Editing a nanobody against a Haloferax SWIM-type domain-containing protein

Target, a SWIM-type domain-containing protein from Haloferax (possibly one domain of it): MSAPQTTTVPETHMDLSARDAKALTEPMKVVECDPGVWNDSEIAVYSEDRRYIVSLPAGYCECEDAHYRNSKCKHQRRVEFALGLRDIPSWANPNAIDDQLLRRLEEREDDE

Starting nanobody: EVQLVESGGGLVQAGGSLRLSCVASGITLKYRNIAWYRQPPGNERDWVATIFRGAINYADSVKGRFTVSRDNAKNTLYLQMNSLEPEDTATYYCWDRRYNIWGQGTLVTVSS

Predicted starting complex, target first:
């Protein structure tokens, strides 16, 4: 097994890379058609037994972490990766990417 | 049916180079989490490298000497092995993580 997922980027972007690393490695489930969420611009992200409503167009997540730090939180970043809006970064460790994200991305190719 | 077929193995002198191929059918390698493993004679399979999208990770023992690449048009994964050592002698396999499918393997023998 290689080293942990945590990025070692040494600049002010360290928090941003750390959020990407969390979005890639932490257990989270992206649910587009959640029964309790309208399917307009909102998507549910389940993490640590809690549901967070995310809207990428609005730059919004219920966790409020992103708003206080004026940056995207790990839940918003997870949605971007899961929907294919951002490529998996080359620095990511493919052995440590969360299984739910891997399966989601692999299933997209099966839909062809 | 998903199949992985390795080729390119053979006898090579220490310090030499060899390129292995893994041709896939039934899946599109571009999107898959695929790994190279090797099984030295009389030993268990050891992890060599993993690729997922643009992210690649190598075992410490091969880092800097082995390179994974992919030709999406040929649906083929490559393992370029340079500076080969007798300890690299093994049967080499590719493995699709999602389906837990192994190829039949290709034997690499490195003579001193």
């Amino acid at each position: 097994m290689s080293a942990p997922q945590t990025t070692t980027v040494p600049e002010t972007h360290m928090d941003l890379s750390a959020r990407d690393a969390k979005a890639l490695t932490e257990p989270m489930k992206v649910v587009e058609c959640d029964p309790g969420v309208w399917n307009d611009s909102e998507i549910a992200v389940y993490s640590e037994d809690r549901r967070y409503i995310v809207s990428l167009p609005a730059g919004y997540c219920e966790c409020e972490d992103a708003h206080y730090r004026n940056s995207k939180c790990k839940h918003q970043r997870r949605v971007e990766f899961a929907l294919g809006l951002r490529d998996i970064p080359s620095w990511a460790n493919p052995n440590a990417i969360d299984d739910q994200l891997l399966r989601r991305l692999e299933e997209r190719e099966d839909d062809e | 049916e998903v199949q992985l077929v390795e080729s390119g193995g053979g006898l090579v002198q220490a310090g030499g180079s060899l390129r292995l191929s893994c041709v896939a059918s039934g899946i599109t390698l571009k999107y898959r989490n695929i790994a190279w493993y090797r099984q030295p004679p009389g030993n268990e399979r050891d992890w060599v490298a993993t690729i997922f999208r643009g992210a690649i990770n190598y075992a410490d023992s091969v880092k800097g000497r082995f390179t994974v690449s992919r030709d999406n048009a040929k649906n083929t994964l490559y393992l370029q092995m340079n500076s080969l050592e007798p300890e690299d002698t093994a049967t080499y396999y590719c493995w699709d993580r999602r389906y837990n499918i192994w190829g039949q393997g290709t034997l690499v023998t490195v003579s001193s």

All structures and outcomes here were computed, and none came from an assay. Residues are numbered sequentially along each chain, without an antibody numbering scheme.

The site lay near the target's C-terminus, where Ile88, Pro94, Ile97, Leu102 and Leu105 offered nonpolar surface beside the acidic Asp99, Glu106, Glu109 and Asp110. The nanobody met it with all three CDRs and framework Trp47. The starting design was the first running best.

1. When F52Y+R53H was introduced, predicted binding was greatly weakened. In CDR2, Phe52 had packed against the target's Ile88, Ile97, Leu102 and Leu105, while Arg53 touched Ile88 and hydrogen-bonded to the Leu105 backbone. The variant had no reliable pose. Burying a hydroxyl or shortening residue 53 could have been costly, but the effects could not be separated.

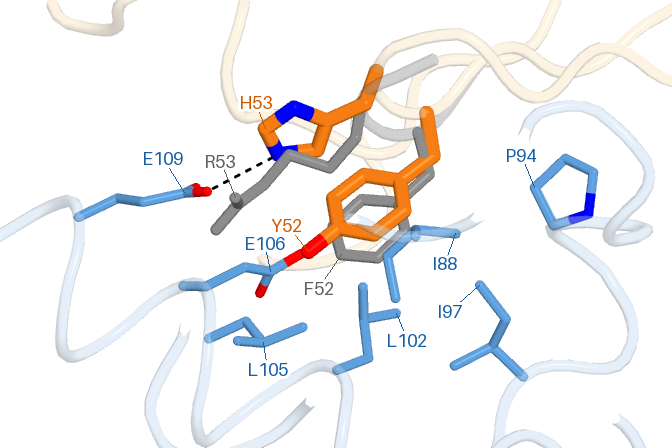
F52Y+R53H near target Ile88, Ile97, Leu102 and Leu105, with old side chains gray, new ones orange and target residues blue. The close-ups each come from a single predicted structure, whose polar contacts are dashed; the text follows the consensus of the predictions, so the two can differ.

2. Given Y99F, the variant was expected to roughly equal the running best. The nanobody's Tyr99, in CDR3, had only grazed the target's Asp110, and phenylalanine made no lasting contact. Although binder Arg32 gained a salt bridge to Asp110, there was no clear benefit, and the edit was not kept. The hydroxyl seemed dispensable.

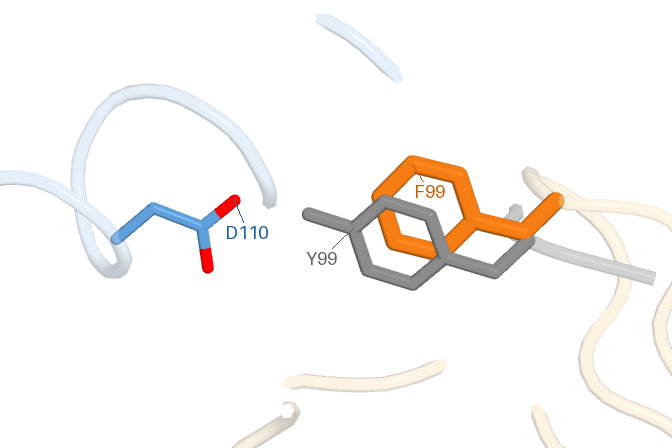
Y99F beside target Asp110.

3. F52V was expected to weaken binding sharply. No dependable pose remained once the ring was gone from the target's Ile88, Ile97, Leu102 and Leu105. Valine is hydrophobic too, but was probably too short to span this patch.

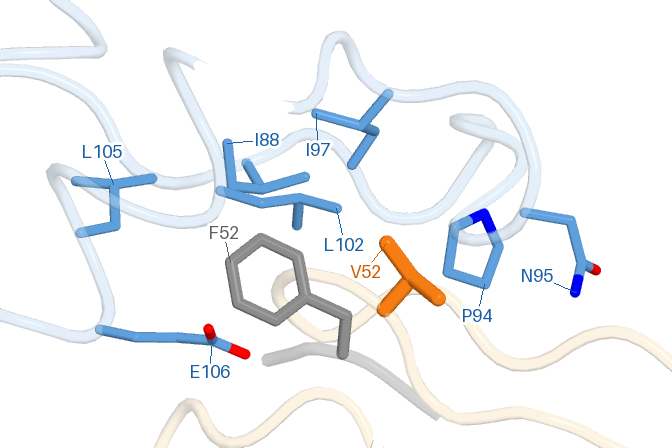
F52V overlaid on the earlier pose, with target Ile88, Ile97, Leu102 and Leu105.

4. For predicted binding, Y99W was highly detrimental. The complex could not be modelled with confidence, a result that Tyr99's faint contact with target Asp110 did not explain. Since phenylalanine was tolerated, the larger indole may have disturbed CDR3 itself.

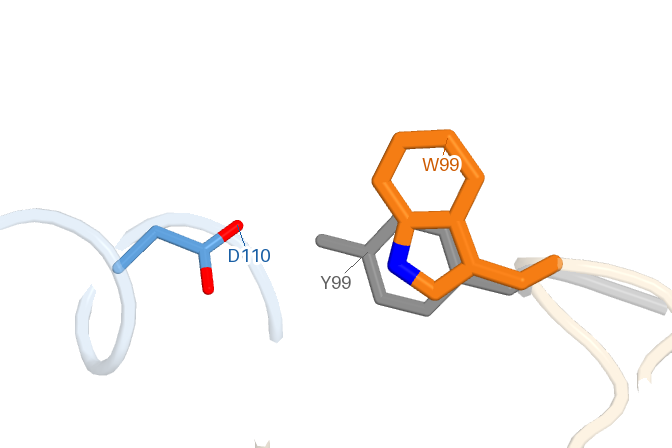
Y99W overlaid on the earlier pose, beside target Asp110.

5. When T28Y+R32Y was introduced, modelled binding fell steeply. In CDR1, Thr28 had brushed the target's Glu109 and Arg32 had rested against Glu106. The variant found no convincing placement. Added bulk or the loss of positive charge beside these glutamates might have been responsible, though neither edit was tried alone.

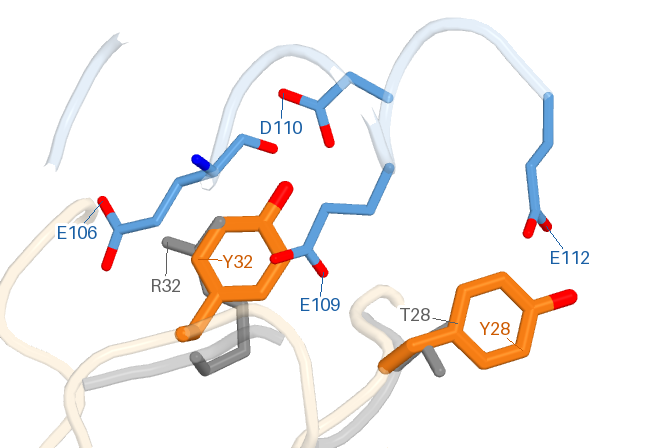
T28Y+R32Y overlaid on the earlier pose, with target Glu106, Glu109, Asp110 and Glu112.

6. Given R53E, the variant was expected to fall far short of the running best. Arg53 sat near the target's Arg108, so reversing its charge might have relieved repulsion, yet no reliable pose emerged. Glutamate probably could not replace the packing on Ile88 or donate a hydrogen bond to the Leu105 backbone, and it added negative charge to an acidic neighborhood.

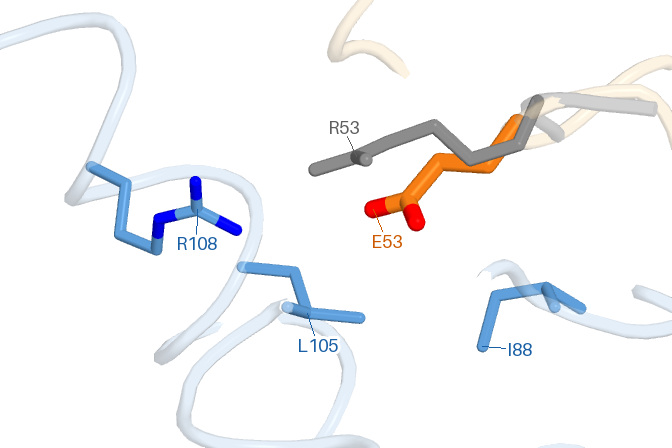
R53E overlaid on the earlier pose, with target Ile88, Leu105 and Arg108.

7. R97Q was expected to weaken binding greatly. Arg97 in CDR3 had formed a salt bridge with the target's Asp99 and lain against Leu102, and the variant's placement was uncertain. Glutamine is shorter and neutral, which suggested that reach, charge or both mattered here.

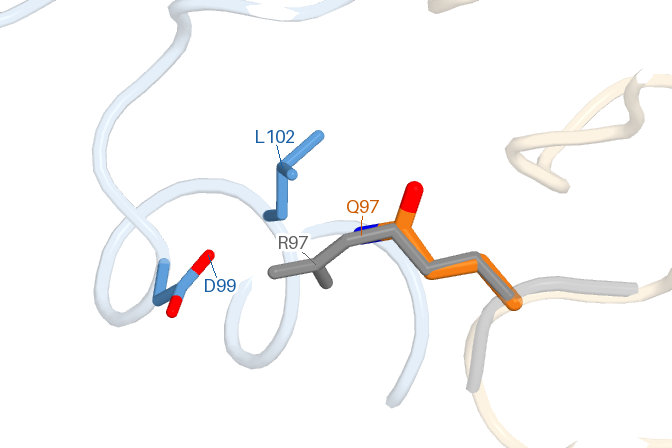
R97Q overlaid on the earlier pose, with target Asp99 and Leu102.

8. For computed binding, A55W was strongly detrimental. Ala55 in CDR2 had nestled against the target's Ala92 and Pro94, whereas tryptophan gave no trustworthy pose. A space suited to a methyl group probably had no room for an indole.

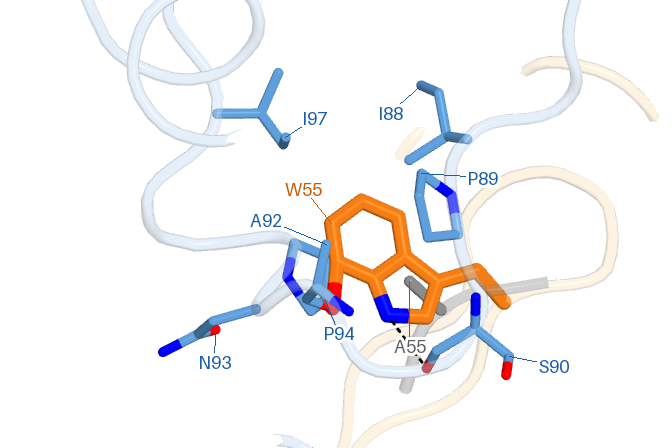
A55W beside target Ile88, Ala92, Asn93 and Pro94.

9. When R98N was introduced, predicted binding was much weaker. Arg98 in CDR3 had packed against the target's Glu106 and paired with Asp110. Asparagine left the complex poorly defined, plausibly because it had neither the length nor the charge to engage that acidic helix.

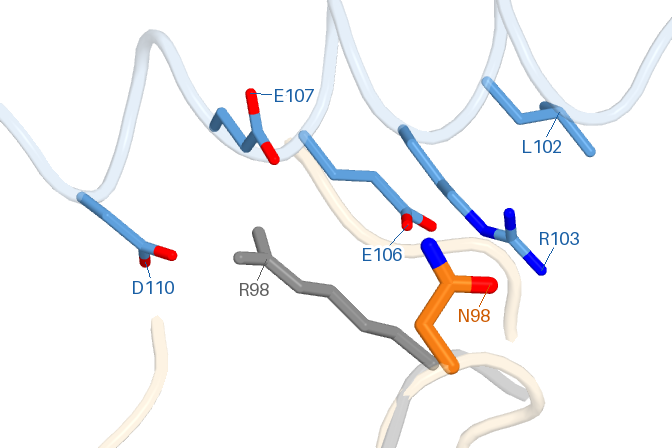
R98N overlaid on the earlier pose, with target Glu106, Glu107 and Asp110.

10. Given N33R+N57S, the variant was expected to surpass the running best by a wide margin. In CDR1, Arg33 preserved asparagine's hydrogen bond to the target's Pro94 backbone, along with its own backbone's bond to Glu106. It also added packing against Pro94 and Leu102, while binder Arg97 lost touch with Leu102. In CDR2, Ser57 stayed against Pro94 but gave up asparagine's hydrogen bonds to target Asn93 and Asn95.

Arginine's long stem may have covered the nonpolar surface better, or serine may have eased the fit, so the credit belonged to the pair. Both edits were carried forward in the new running best.

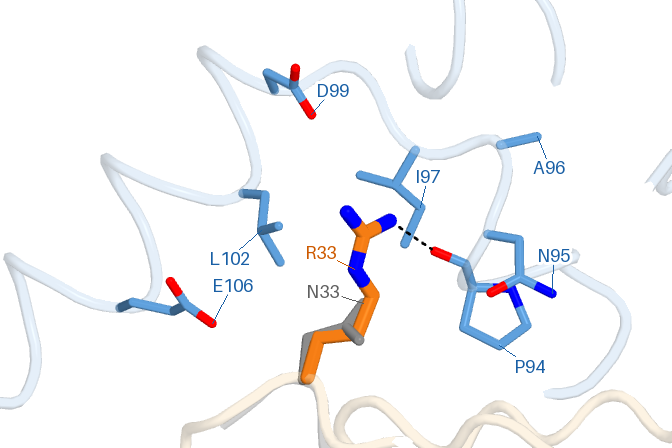
N33R near target Pro94, Leu102 and Glu106.

11. R53M was expected to weaken binding severely. Arg53 still touched the target's Ile88 and bonded to the Leu105 backbone, and methionine yielded no credible pose. Its side chain is long and nonpolar but cannot donate a hydrogen bond, hinting that packing alone was insufficient here.

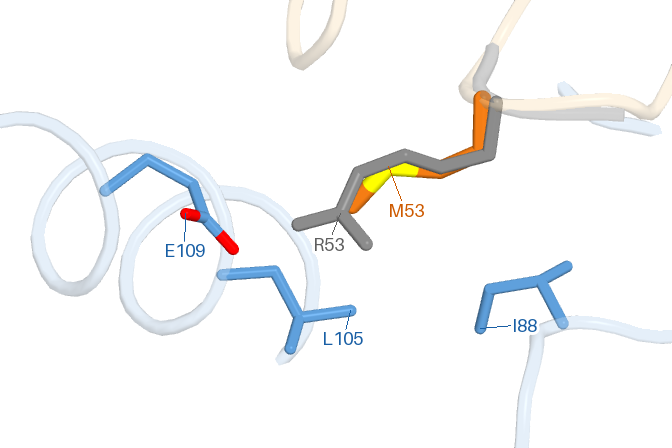
R53M overlaid on the earlier pose, with target Ile88, Leu105 and Glu109.

12. For predicted binding, Y31N+F52L was detrimental. Tyr31 in CDR1 had packed against the target's Glu109, whereas asparagine only skimmed Leu105, Glu106 and Glu109. Leu52 kept Ile88, Ile97 and Leu102 and added Pro94, but no longer reached Leu105.

Elsewhere, binder Arg33 gained hydrogen bonds to the backbones of target Asn95 and Ile97 while losing its bond to Glu106, and binder Arg53 paired with target Asp87. These gains apparently did not offset a looser hold on the helix, though either edit could have caused the decline.

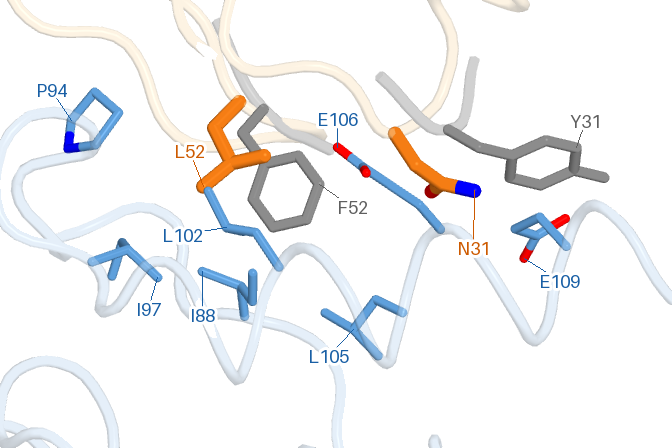
Y31N+F52L near target Ile88, Ile97, Leu102, Leu105 and Glu109.

13. When T50Q was introduced, modelled binding dropped sharply. Thr50 in CDR2 had fitted against the target's Pro94 and Asn95, hydrogen-bonding to the latter. The variant could not be placed reliably. Glutamine also forms hydrogen bonds, but was probably too long for such close quarters.

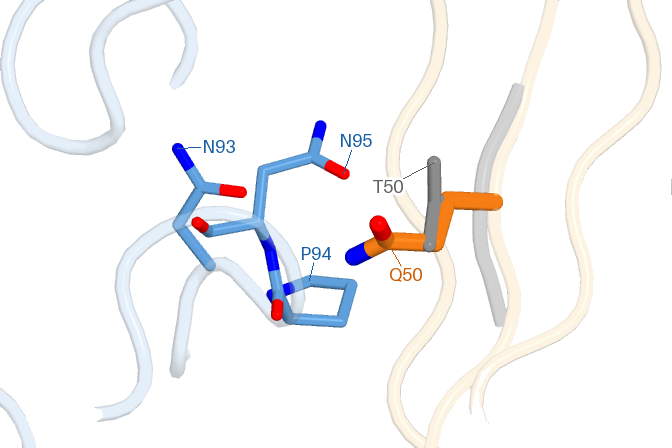
T50Q overlaid on the earlier pose, with target Asn93, Pro94 and Asn95.

14. Given R53Y, the variant was expected to surpass the running best. Tyr53 retained the contact with target Ile88 and the hydrogen bond to the Leu105 backbone, and also packed against Leu105. Nearby, binder Tyr31 gained contact with target Arg108 and Glu112, and Phe52 exchanged Ile88 for Glu106. Binder Arg32 lost its packing and salt bridge with Glu106.

Position 53 seemed to suit a long side chain that could both pack and donate a hydrogen bond. Arginine and tyrosine fit that description, while glutamate and methionine lack a donor and histidine, tried only in a pair, is shorter. R53Y joined the running best.

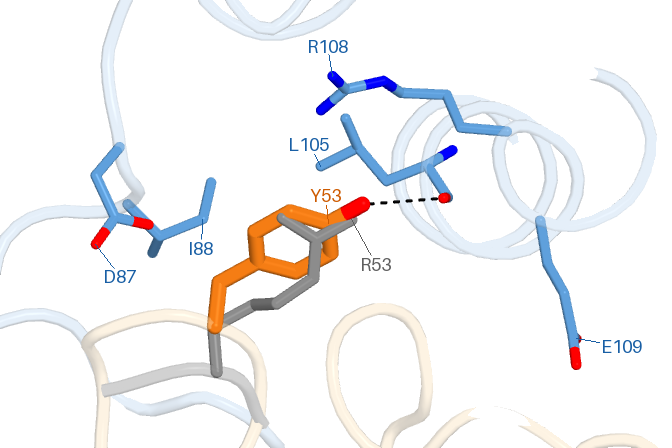
R53Y near target Ile88, Leu105 and Arg108.

15. Y31M+R98N was expected to weaken binding drastically. By now Tyr31 packed against the target's Arg108, Glu109 and Glu112 and hydrogen-bonded to Glu112. Arg98 lay along Glu106 and Glu107, bonded to the Glu106 backbone, and formed salt bridges with Glu109 and Asp110. No dependable pose survived. R98N had been very damaging alone in step 9 and might have sufficed again, leaving methionine's effect unknown.

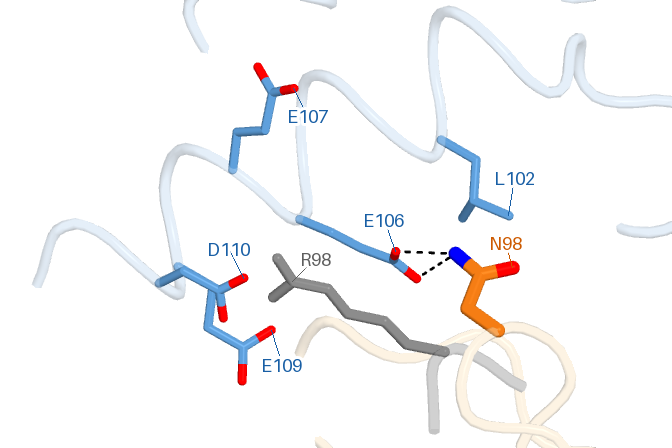
R98N near target Glu106, Glu107, Glu109 and Asp110.

16. For predicted binding, A55W on this running best was highly detrimental. Ala55 still sat against the target's Ala92 and Pro94, and tryptophan again gave no reliable pose. The intervening edits had apparently opened no room for it.

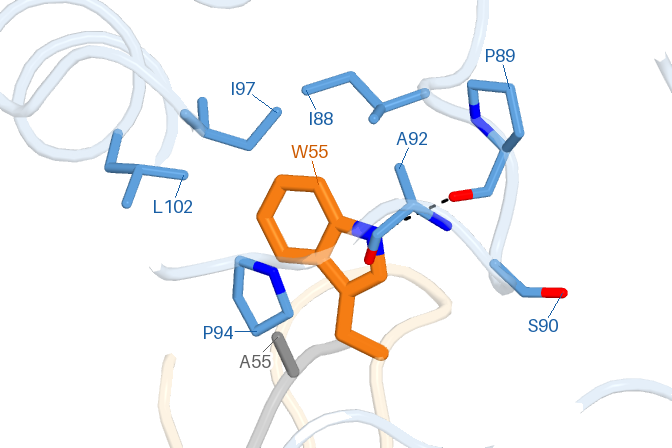
A55W beside target Ile88, Ala92, Pro94 and Ile97.

The best design overall came from step 14 and carried N33R+R53Y+N57S. It was predicted to bind far better than the start, with moderate confidence in the modelled interface.

Final nanobody: EVQLVESGGGLVQAGGSLRLSCVASGITLKYRRIAWYRQPPGNERDWVATIFYGAISYADSVKGRFTVSRDNAKNTLYLQMNSLEPEDTATYYCWDRRYNIWGQGTLVTVSS

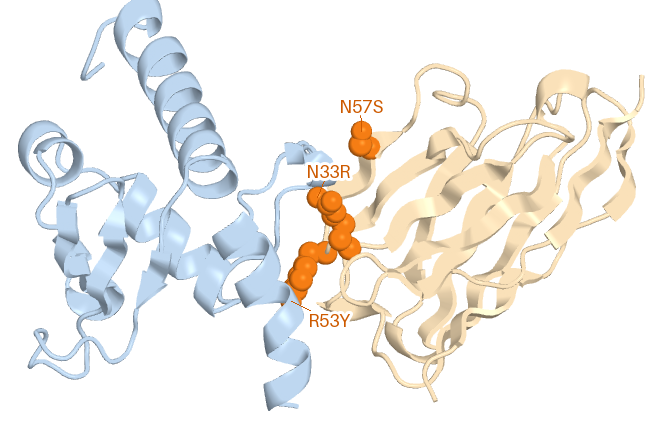
The final complex, with the target pale blue, the nanobody pale orange and side chains that differ from the start as orange spheres.

Against this target, the predictions favored large side chains on the nonpolar patch: Phe52 over the target's Ile97, Leu102 and Leu105, and Tyr53 packing on Ile88 and Leu105 while bonding to the backbone. They favored compact residues, Thr50 and Ala55, beside target Pro94. Arg33, reaching the Pro94 backbone and Leu102, was favored together with Ser57.

Along the acidic helix, the predictions favored long, positive side chains at binder positions 97 and 98, which in the final model paired with target Glu106 and with Glu109 and Asp110, respectively. Tyr31 and Arg32 also engaged this region, but were changed only alongside other edits. The changes to avoid, by these predictions, were shrinking residue 52, placing glutamate or methionine at 53, enlarging 50 or 55, putting tryptophan at 99, and trading either CDR3 arginine for a shorter, neutral amide.